The target is a bacterial protein of the AarF/ABC1/UbiB kinase family, or possibly one domain of it: MDKNVRKASEVLGEPVVAGASLESGKSLLKSVAFGLAGVVGKALVDVAVKNPSLPGDYEGLHYVAVGETKVGFFAMKPGLFRPSVGQLLVEHPRSAVRAVEIEKGLMPTVHFVFEDGTHYILKCPRAYLGKMKEVRQVLMGPYG

The starting design was an 89-residue helical minibinder: ETFEEIIFKLNFVPDENFEEVLKKYLSEEIVEDFIERIKKALKEGKISKEDALDTLEYYLDQLKGFGESEELKKYYRMIDKYYEELKRQ

The predicted pose of the binder on its target:
């Protein structure tokens, strides 16, 4: 079992059935500033500036975890070699999710829309796109 | 740049540039350095065997998620070889 799934399950108090790592736009600015240049660097900066709504107003790496009845957004914390699940930022009933959209583009953008109008916008790392599609399928089902 | 940093950045490279950036920044030497740093951390007691296995699984999943090119498969096999050796200890 994935360490992040195990840690998230402990905090939510129920089994986590899907999860994915997601980035804020501002975290990407800090990571990209010196690593990519030109058009790619500019696109990442533009996306970061246009990404206003974040779970818990946290500007770092996130982990979304979907349980049997809950969906939680966690801050990721640094480790010696890899990040891992840290503090629970916000938790919602799974039934409160209205929509999950994955918008294609230079970097996939994920929208989480809740029944109360809450709207999170995050970026999906390439390696997590498959897991994020599983999160969407679990939250919305075959017809979502 | 370390293996970890390069892998993180590759997650955010557009599809049309991905192979070019991969070839430019990642290499066997960088993957070997990552593996040796894990071995050293294990010997020094800075991480447990369980933490090392978790770390290797994380990066194997990252590489698999990037795609199926021959270069990615090469790096995957290098890490997977050490992962399987470590599991048997």
């Amino acid at each position: 079992m994935d360490k992040n799934v195990r840690k998230a399950s402990e905090v939510l108090g129920e089994p986590v059935v899907a999860g994915a790592s997601l980035e804020s736009g501002k975290s990407l600015l800090k990571s990209v500033a010196f690593g990519l240049a030109g058009v790619v660097g500019k696109a990442l900066v533009d996306v970061a500036v246009k990404n206003p709504s974040l779970p818990g107003d946290y500007e770092g790496l996130h982990y979304v975890a979907v349980g049997e009845t809950k969906v939680g957004f966690f801050a990721m914390k640094p480790g010696l070699f890899r990040p891992s699940v840290g503090q629970l930022l916000v938790e919602h009933p799974r039934s409160a999710v209205r929509a999950v959209e994955i918008e294609k583009g230079l970097m996939p953008t994920v929208h989480f829309v809740f029944e109360d109008g809450t709207h999170y916008i995050l970026k999906c790392p390439r390696a997590y796109l498959g897991k994020m599609k599983e999160v969407r399928q679990v939250l919305m089902g075959p017809y979502g | 740049e370390t293996f970890e940093e390069i892998i993180f950045k590759l997650n955010f490279v557009p599809d049309e540039n991905f192979e070019e950036v991969l070839k430019k920044y990642l290499s066997e030497e960088i993957v070997e350095d990552f593996i040796e740093r894990i071995k050293k951390a294990l010997k020094e007691g800075k991480i447990s065997k369980e933490d090392a296995l978790d770390t290797l699984e994380y990066y194997l999943d990252q590489l698999k998620g990037f795609g199926e090119s021959e270069e990615l498969k090469k790096y995957y096999r290098m890490i997977d070889k050490y992962y399987e050796e470590l599991k048997r200890q």

The site had two main patches. At one, a target loop presented F81 and R82, followed by P83. Binder residues E4, I38, A41, I47 and T55 gathered around F81, while Y58 lay against R82 and P83. At the other, the end of the binder's first helix and the residues just after it met target P125, R126 and A127, with binder F12 reaching across to target E23, L28 and M107. To one side, binder D51 formed a salt bridge with target K3.

All structures and binding effects described here were computed, and none was measured. Each mutant was built from the best design so far, the incumbent, and compared with it.

## Mutant 1: N11Y, Y59D

Together, N11Y and Y59D were predicted to weaken binding greatly. Binder N11, on helix 1, had rested against target P125 and hydrogen-bonded to the backbone of R126 and A127. Binder Y59, on helix 4, had hydrogen-bonded to the backbone of target F81.

The mutant could not be placed reliably on the target, so its new contacts are unknown. A bulky tyrosine may not fit where asparagine did, and aspartate is much shorter than the tyrosine it replaced, but either substitution could have been responsible. The starting design remained the incumbent.

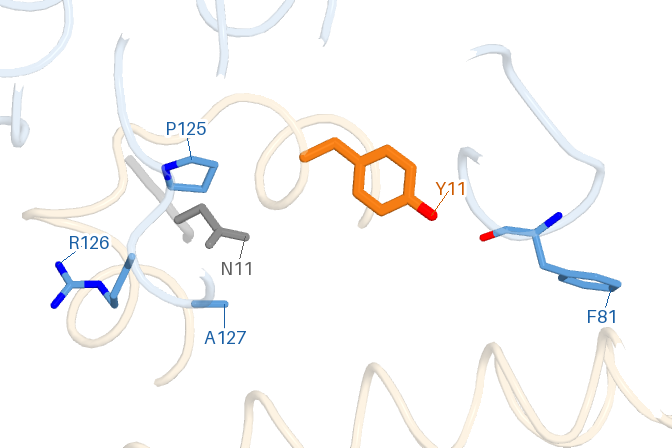
N11Y is overlaid on the starting design's pose near target P125, R126 and A127, with the old side chain in gray, the new one in orange and target residues in blue. Only one of the repeated predictions is pictured each time, with dashes for its possible hydrogen bonds; the description keeps to bonds found in a majority of the models.

## Mutant 2: G65Q

The predicted effect of G65Q was positive. Glycine at this helix 4 position had only grazed target R126 and A127, whereas glutamine settled against A127. It probably supplied missing contact surface, and it also suits a helix better than glycine does.

Elsewhere, binder F34 reached target F81 and binder E50 paired with target R6, while binder L10 lost a backbone hydrogen bond to R126. This mutant became the incumbent.

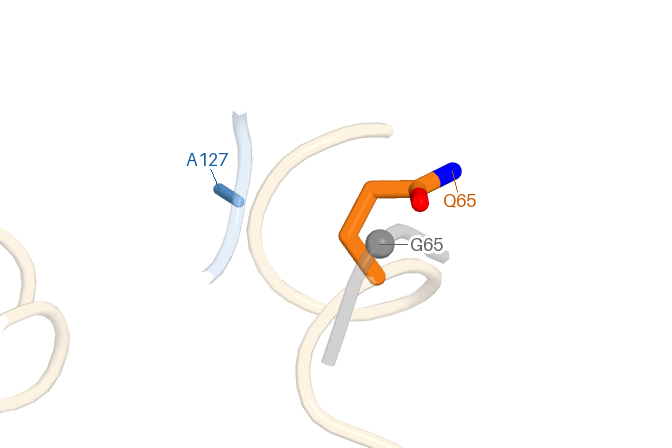
G65Q is shown beside target A127.

## Mutant 3: K9Y, A41Y, Y59Q, F66Q

Combining K9Y, A41Y, Y59Q and F66Q had a strongly negative predicted effect. On helix 1, Y9 traded the lysine's contact with target F34 for S31 and L36. On helix 3, Y41 touched target L80 as well as F81. Q59 kept the hydrogen bond to the F81 backbone but lost contact with R82, and Q66 replaced packing against target R126 with a hydrogen bond.

Despite the new contacts, binder N11 lost its backbone-to-backbone hydrogen bond with R126. The added bulk may have shifted the binder, though no single substitution could be blamed, and none was kept.

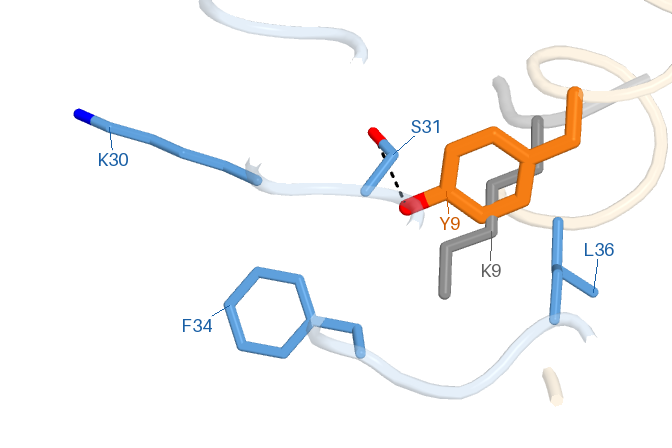
K9Y is shown with target K30, S31, F34 and L36.

## Mutant 4: F8Y, V21A, L60M, F66I

The set F8Y, V21A, L60M and F66I was predicted to strengthen binding. On helix 1, F8 had touched target L61, whereas Y8 hydrogen-bonded to target E23, a natural partner for its hydroxyl. On helix 4, I66 kept the phenylalanine's contact with target R126 and added both a backbone hydrogen bond to it and packing against A127.

A21 gave up the valine's contact with target L36, and position 60 stayed off the interface. The contacts of binder F34 and E50 gained in mutant 2 also disappeared. Y8 and I66 were plausible sources of the gain, but this mutant could not separate them. All four substitutions were carried forward.

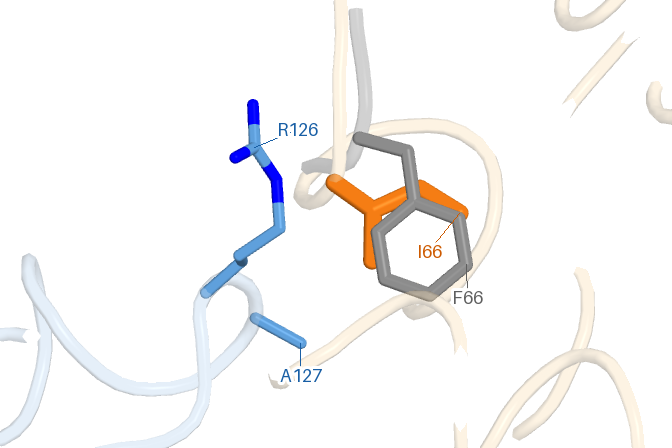
F66I is shown next to target R126 and A127.

## Mutant 5: N17G, I38L

N17G with I38L had a positive predicted effect. Position 17, on helix 2, made no lasting target contact in either form. Position 38, on helix 3, lay against target F81 as both isoleucine and leucine.

Binder F34 returned to F81 and binder P14 gained contact with target L106, although binder D54 lost a salt bridge with target K3. Leucine's different branching may have let the pocket close better around F81, but a contribution from G17 could not be excluded. The pair joined the incumbent.

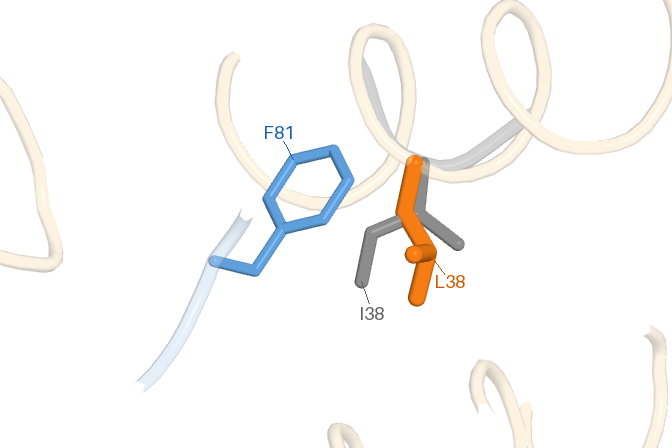
I38L is shown against target F81.

## Mutant 6: Y58V

Y58V was predicted to weaken binding. The tyrosine on helix 4 had spanned target R82 and P83, while valine reached only R82. Aromatic rings sit well against proline, and the small, branched valine probably could not cover the same surface. Farther away, binder N11 lost its backbone-to-backbone bond with target R126, and binder F18 lost contact with that arginine too. Y58 stayed.

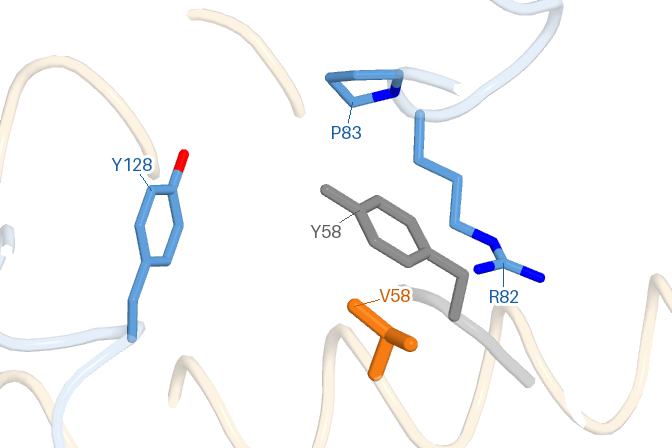
Y58V is shown with target R82, P83 and Y128.

## Mutant 7: E50D, T55Q

For E50D and T55Q, both on helix 4, the predicted effect was negative. E50 had made no stable target contact, and D50 merely brushed target K3. Q55 kept the threonine's contact with target F81 and added packing and a hydrogen bond to the backbone at R82.

Meanwhile, binder I47 moved from F81 to target L80. The longer glutamine may have disturbed the F81 pocket by more than its hydrogen bond was worth, though it was not tested alone. Both substitutions were dropped.

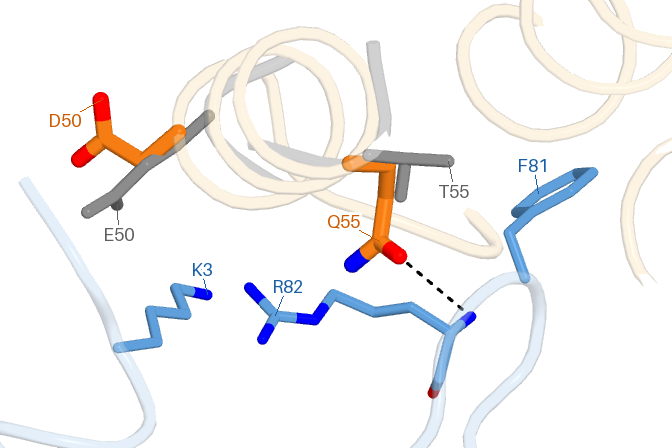
T55Q and E50D are shown near target K3, F81 and R82.

## Mutant 8: Y25F, R37K, A41E, E50R

Y25F, R37K, A41E and E50R together were predicted to weaken binding sharply. F25 gained a contact with target L36 that the tyrosine had lacked, K37 lay more fully against target F81 than arginine had, and position 50 remained uninvolved.

E41 still touched F81, but put a charge where alanine had offered a small nonpolar surface. That could be costly beside a phenyl ring, although the contacts alone did not explain so large a loss. The incumbent was unchanged.

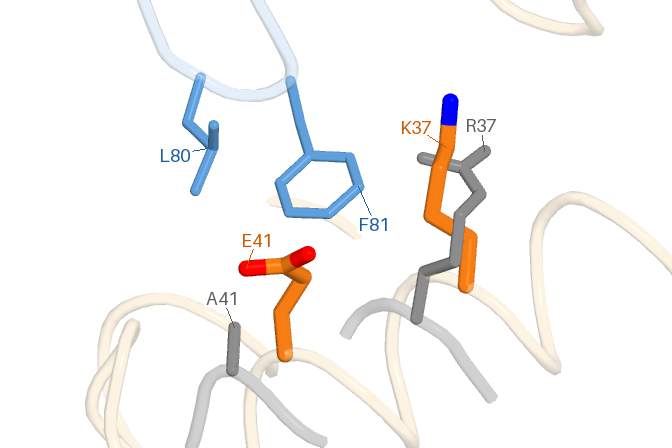
A41E and R37K are shown beside target L80 and F81.

## Mutant 9: E4P, F12Y, D15S, Y58I

A large negative effect was predicted for E4P, F12Y, D15S and Y58I in combination. P4 largely withdrew from target F81, and proline tends to disrupt a helix. Y12 hydrogen-bonded to target E23 and reached L36 and L44, but lost the phenylalanine's contact with P125. S15 gave up the aspartate's salt bridge with target R126, and I58 lost target P83.

Binder N11 and F18 also loosened their hold on R126. With both patches disturbed, the loss could not be traced to one substitution, and all were discarded.

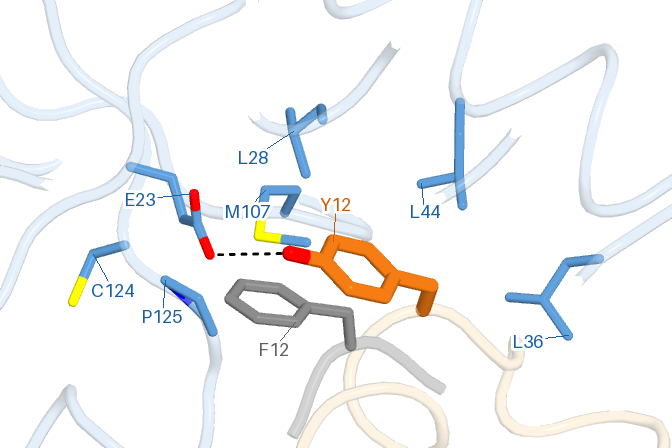
F12Y is shown among target E23, L28, L36, L44, M107 and P125.

## Mutant 10: L10M, Y25R

The pair L10M and Y25R was predicted to weaken binding substantially. Neither position's own contacts explained this: residue 10 only skimmed target R126 before and after, and residue 25 had no persistent target partner.

However, binder F12 lost target L28 and P125, and N11 lost its backbone-to-backbone bond with R126. The substitutions may have altered how the binder's first two helices held this segment in place. Neither was retained.

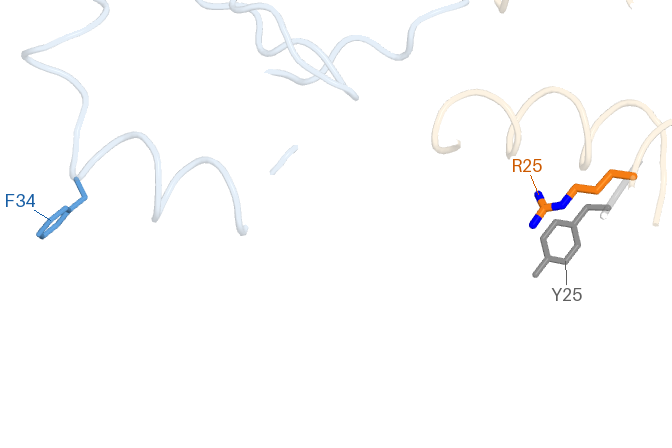
Y25R is shown with target F34.

## Mutant 11: D51K

D51K had a negative predicted effect. The aspartate on helix 4 had formed a salt bridge with target K3, which the new lysine hardly touched. Replacing an attractive pair with two positive charges is the simplest explanation, though binder F12 also lost contact with target L28. The incumbent kept D51.

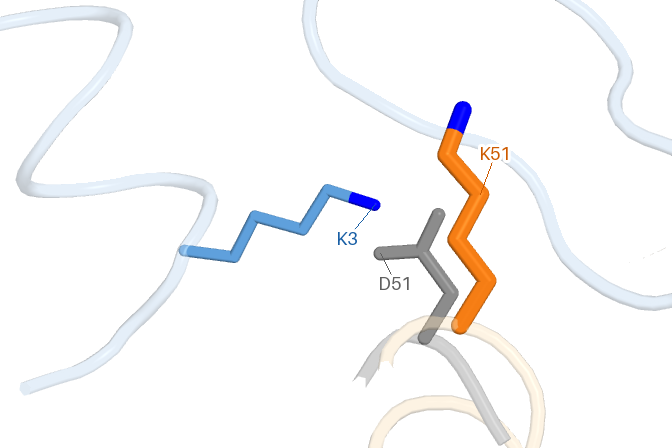
D51K is shown near target K3.

## Mutant 12: D61E

D61E was predicted to leave binding essentially unchanged. Binder D61, on helix 4, had a salt bridge with target K131, while the longer glutamate found no regular partner. Binder I66 also lost contact with target A127. Neither interaction therefore seemed to contribute much, perhaps because water competes well for a salt bridge like this one. With nothing gained, D61 was kept.

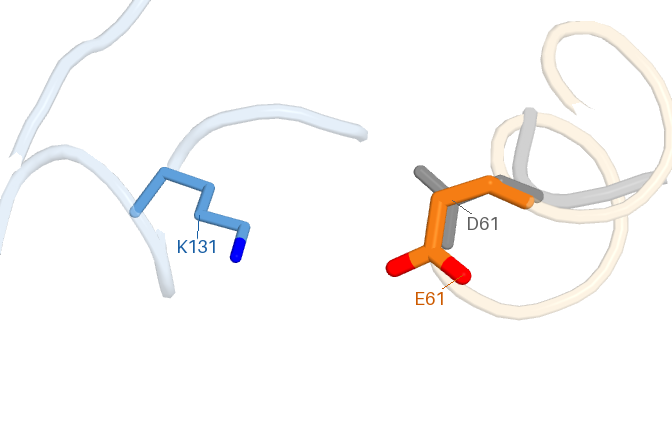
D61E is shown with target K131.

## Mutant 13: Y8F, V13S

Y8F plus V13S was predicted to weaken binding severely. Without the hydroxyl, F8 lost the hydrogen bond to target E23 and made only slight contact with it. S13, in the loop after helix 1, preserved the valine's backbone hydrogen bond to target R126, while neighboring F12 lost target L28.

The missing hydroxyl was an obvious suspect, but serine may also have made the loop more flexible. The incumbent stood.

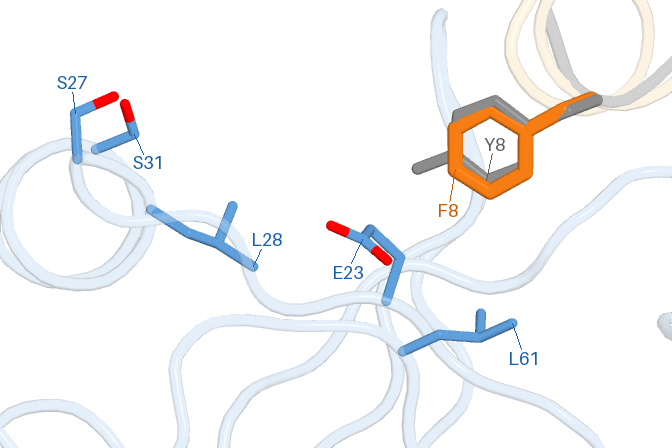
Y8F is shown with target E23, S27, L28, S31 and L61.

## Mutant 14: Y58I

On its own, Y58I had a strongly negative predicted effect. Like valine, isoleucine kept target R82 and lost P83. Binder N11 again lost its backbone-to-backbone bond with target R126, and F12 slipped from target E23 and P125.

Hydrophobicity alone was evidently insufficient here, and the tyrosine may have helped orient the whole binder. The contacts did not make clear why isoleucine fared worse than valine. It was not adopted.

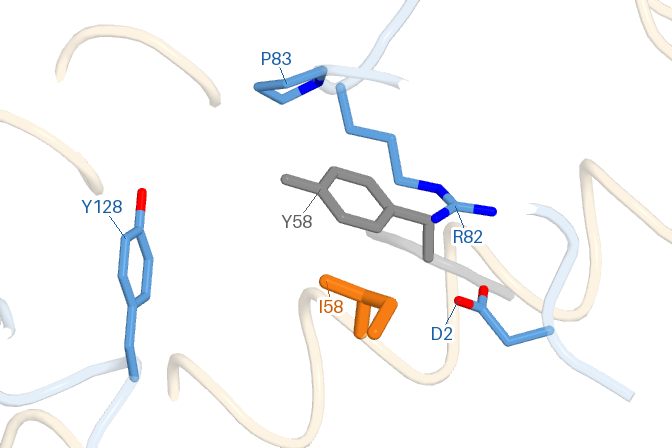
Y58I is shown near target D2, R82, P83 and Y128.

## Mutant 15: S27P, L38I, Q65G, I66F

S27P, L38I, Q65G and I66F were together predicted to weaken binding greatly. The last three restored starting residues, while position 27, in a binder loop, stayed clear of the target.

I38 still touched target F81, but binder F34 no longer did. G65 lost the glutamine's close contact with target A127, and F66 lay against R126 and A127 without the backbone hydrogen bond that I66 had made. The result agreed with the earlier gains, although the proline might have added its own cost. Nothing was carried forward.

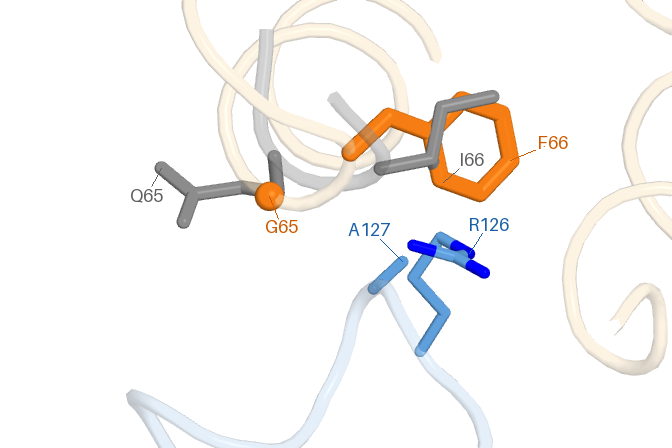
I66F and Q65G are shown beside target R126 and A127.

## Mutant 16: Y58D

Y58D was predicted to weaken binding. Aspartate formed a new salt bridge with target R82 but lost the tyrosine's contact with P83. The binder's N11 and F12 suffered the same losses as with isoleucine. Complementary charge apparently could not make up for the ring's shape and reach, so the incumbent retained tyrosine.

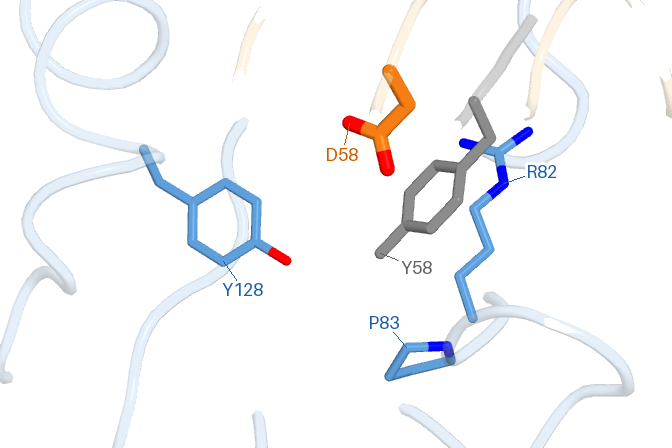
Y58D is shown with target R82, P83 and Y128.

## Mutant 17: F18D, Y58W

The predicted effect of F18D with Y58W was large and negative. On helix 2, D18 lost the phenylalanine's contact with target R126 and formed no salt bridge in its place. W58 touched target R82 and Y128 but missed P83, so a larger ring did not reproduce the tyrosine's fit.

Binder N11 and V13 also lost hydrogen bonds to R126. Either substitution could have driven the decline, and both were set aside.

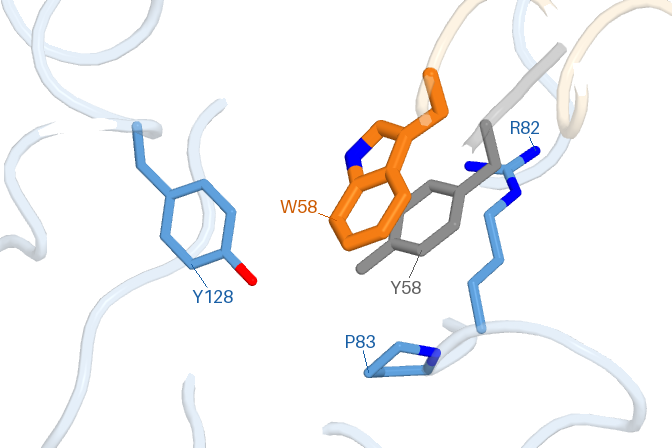
Y58W is shown alongside target R82, P83 and Y128.

## Mutant 18: Y8L

Y8L was predicted to weaken binding. Leucine lost the tyrosine's hydrogen bond to target E23 and made no sustained contact of its own. This single substitution supported a role for Y8, most likely through a hydroxyl held far enough out to reach the glutamate. Y8 remained in the incumbent.

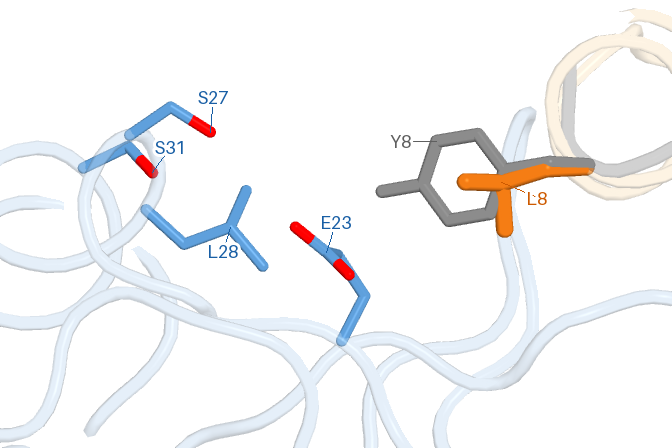
Y8L is shown near target E23, S27, L28 and S31.

## The final design

The best design overall was mutant 5, carrying F8Y, N17G, V21A, I38L, L60M, G65Q and F66I. It had a confidently modelled interface and was predicted to bind much more strongly than the starting design.

Its sequence was: ETFEEIIYKLNFVPDEGFEEALKKYLSEEIVEDFIERLKKALKEGKISKEDALDTLEYYMDQLKQIGESEELKKYYRMIDKYYEELKRQ

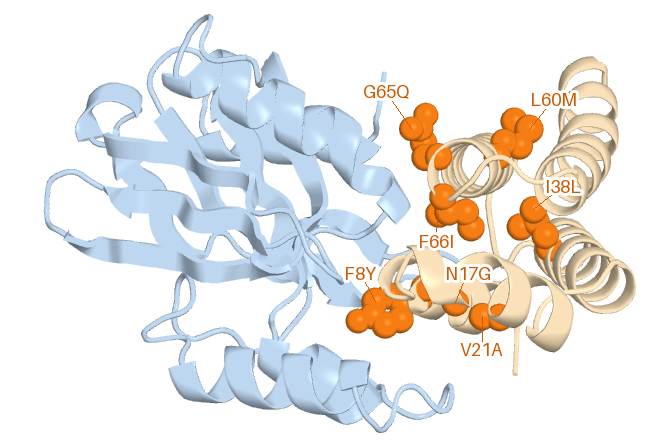
The final complex is shown with the target in pale blue, the binder in pale orange and side chains that differ from the start as orange spheres.

## What this target wants

The predictions favored a binder that held both patches at once. Around target F81, they favored a mostly nonpolar pocket formed by binder F34, L38, A41 and I47, with T55 alongside and Y59 bonded to the target backbone. Next to it, position 58 did best as tyrosine, the only residue tried there that covered both R82 and P83.

Around target P125, R126 and A127, the favored arrangement combined hydrogen bonds from binder N11 and V13, a salt bridge from D15, and packing by F12, F18, Q65 and I66. Of these, only Q65 was tested alone. Single substitutions also supported tyrosine at binder position 8, facing target E23, and a negative charge at 51, facing target K3. The salt bridge from binder D61 appeared dispensable.

The predictions argued against a positive charge at 51, leucine at 8, glycine at 65, and small or branched residues at 58. More tentatively, since the evidence came from combined substitutions, they disfavored bulkier or charged residues at 41 and 55 and changes that unsettled the segment around N11 and F12. A new hydrogen bond or salt bridge often failed to improve predicted binding when existing contacts were lost along with it.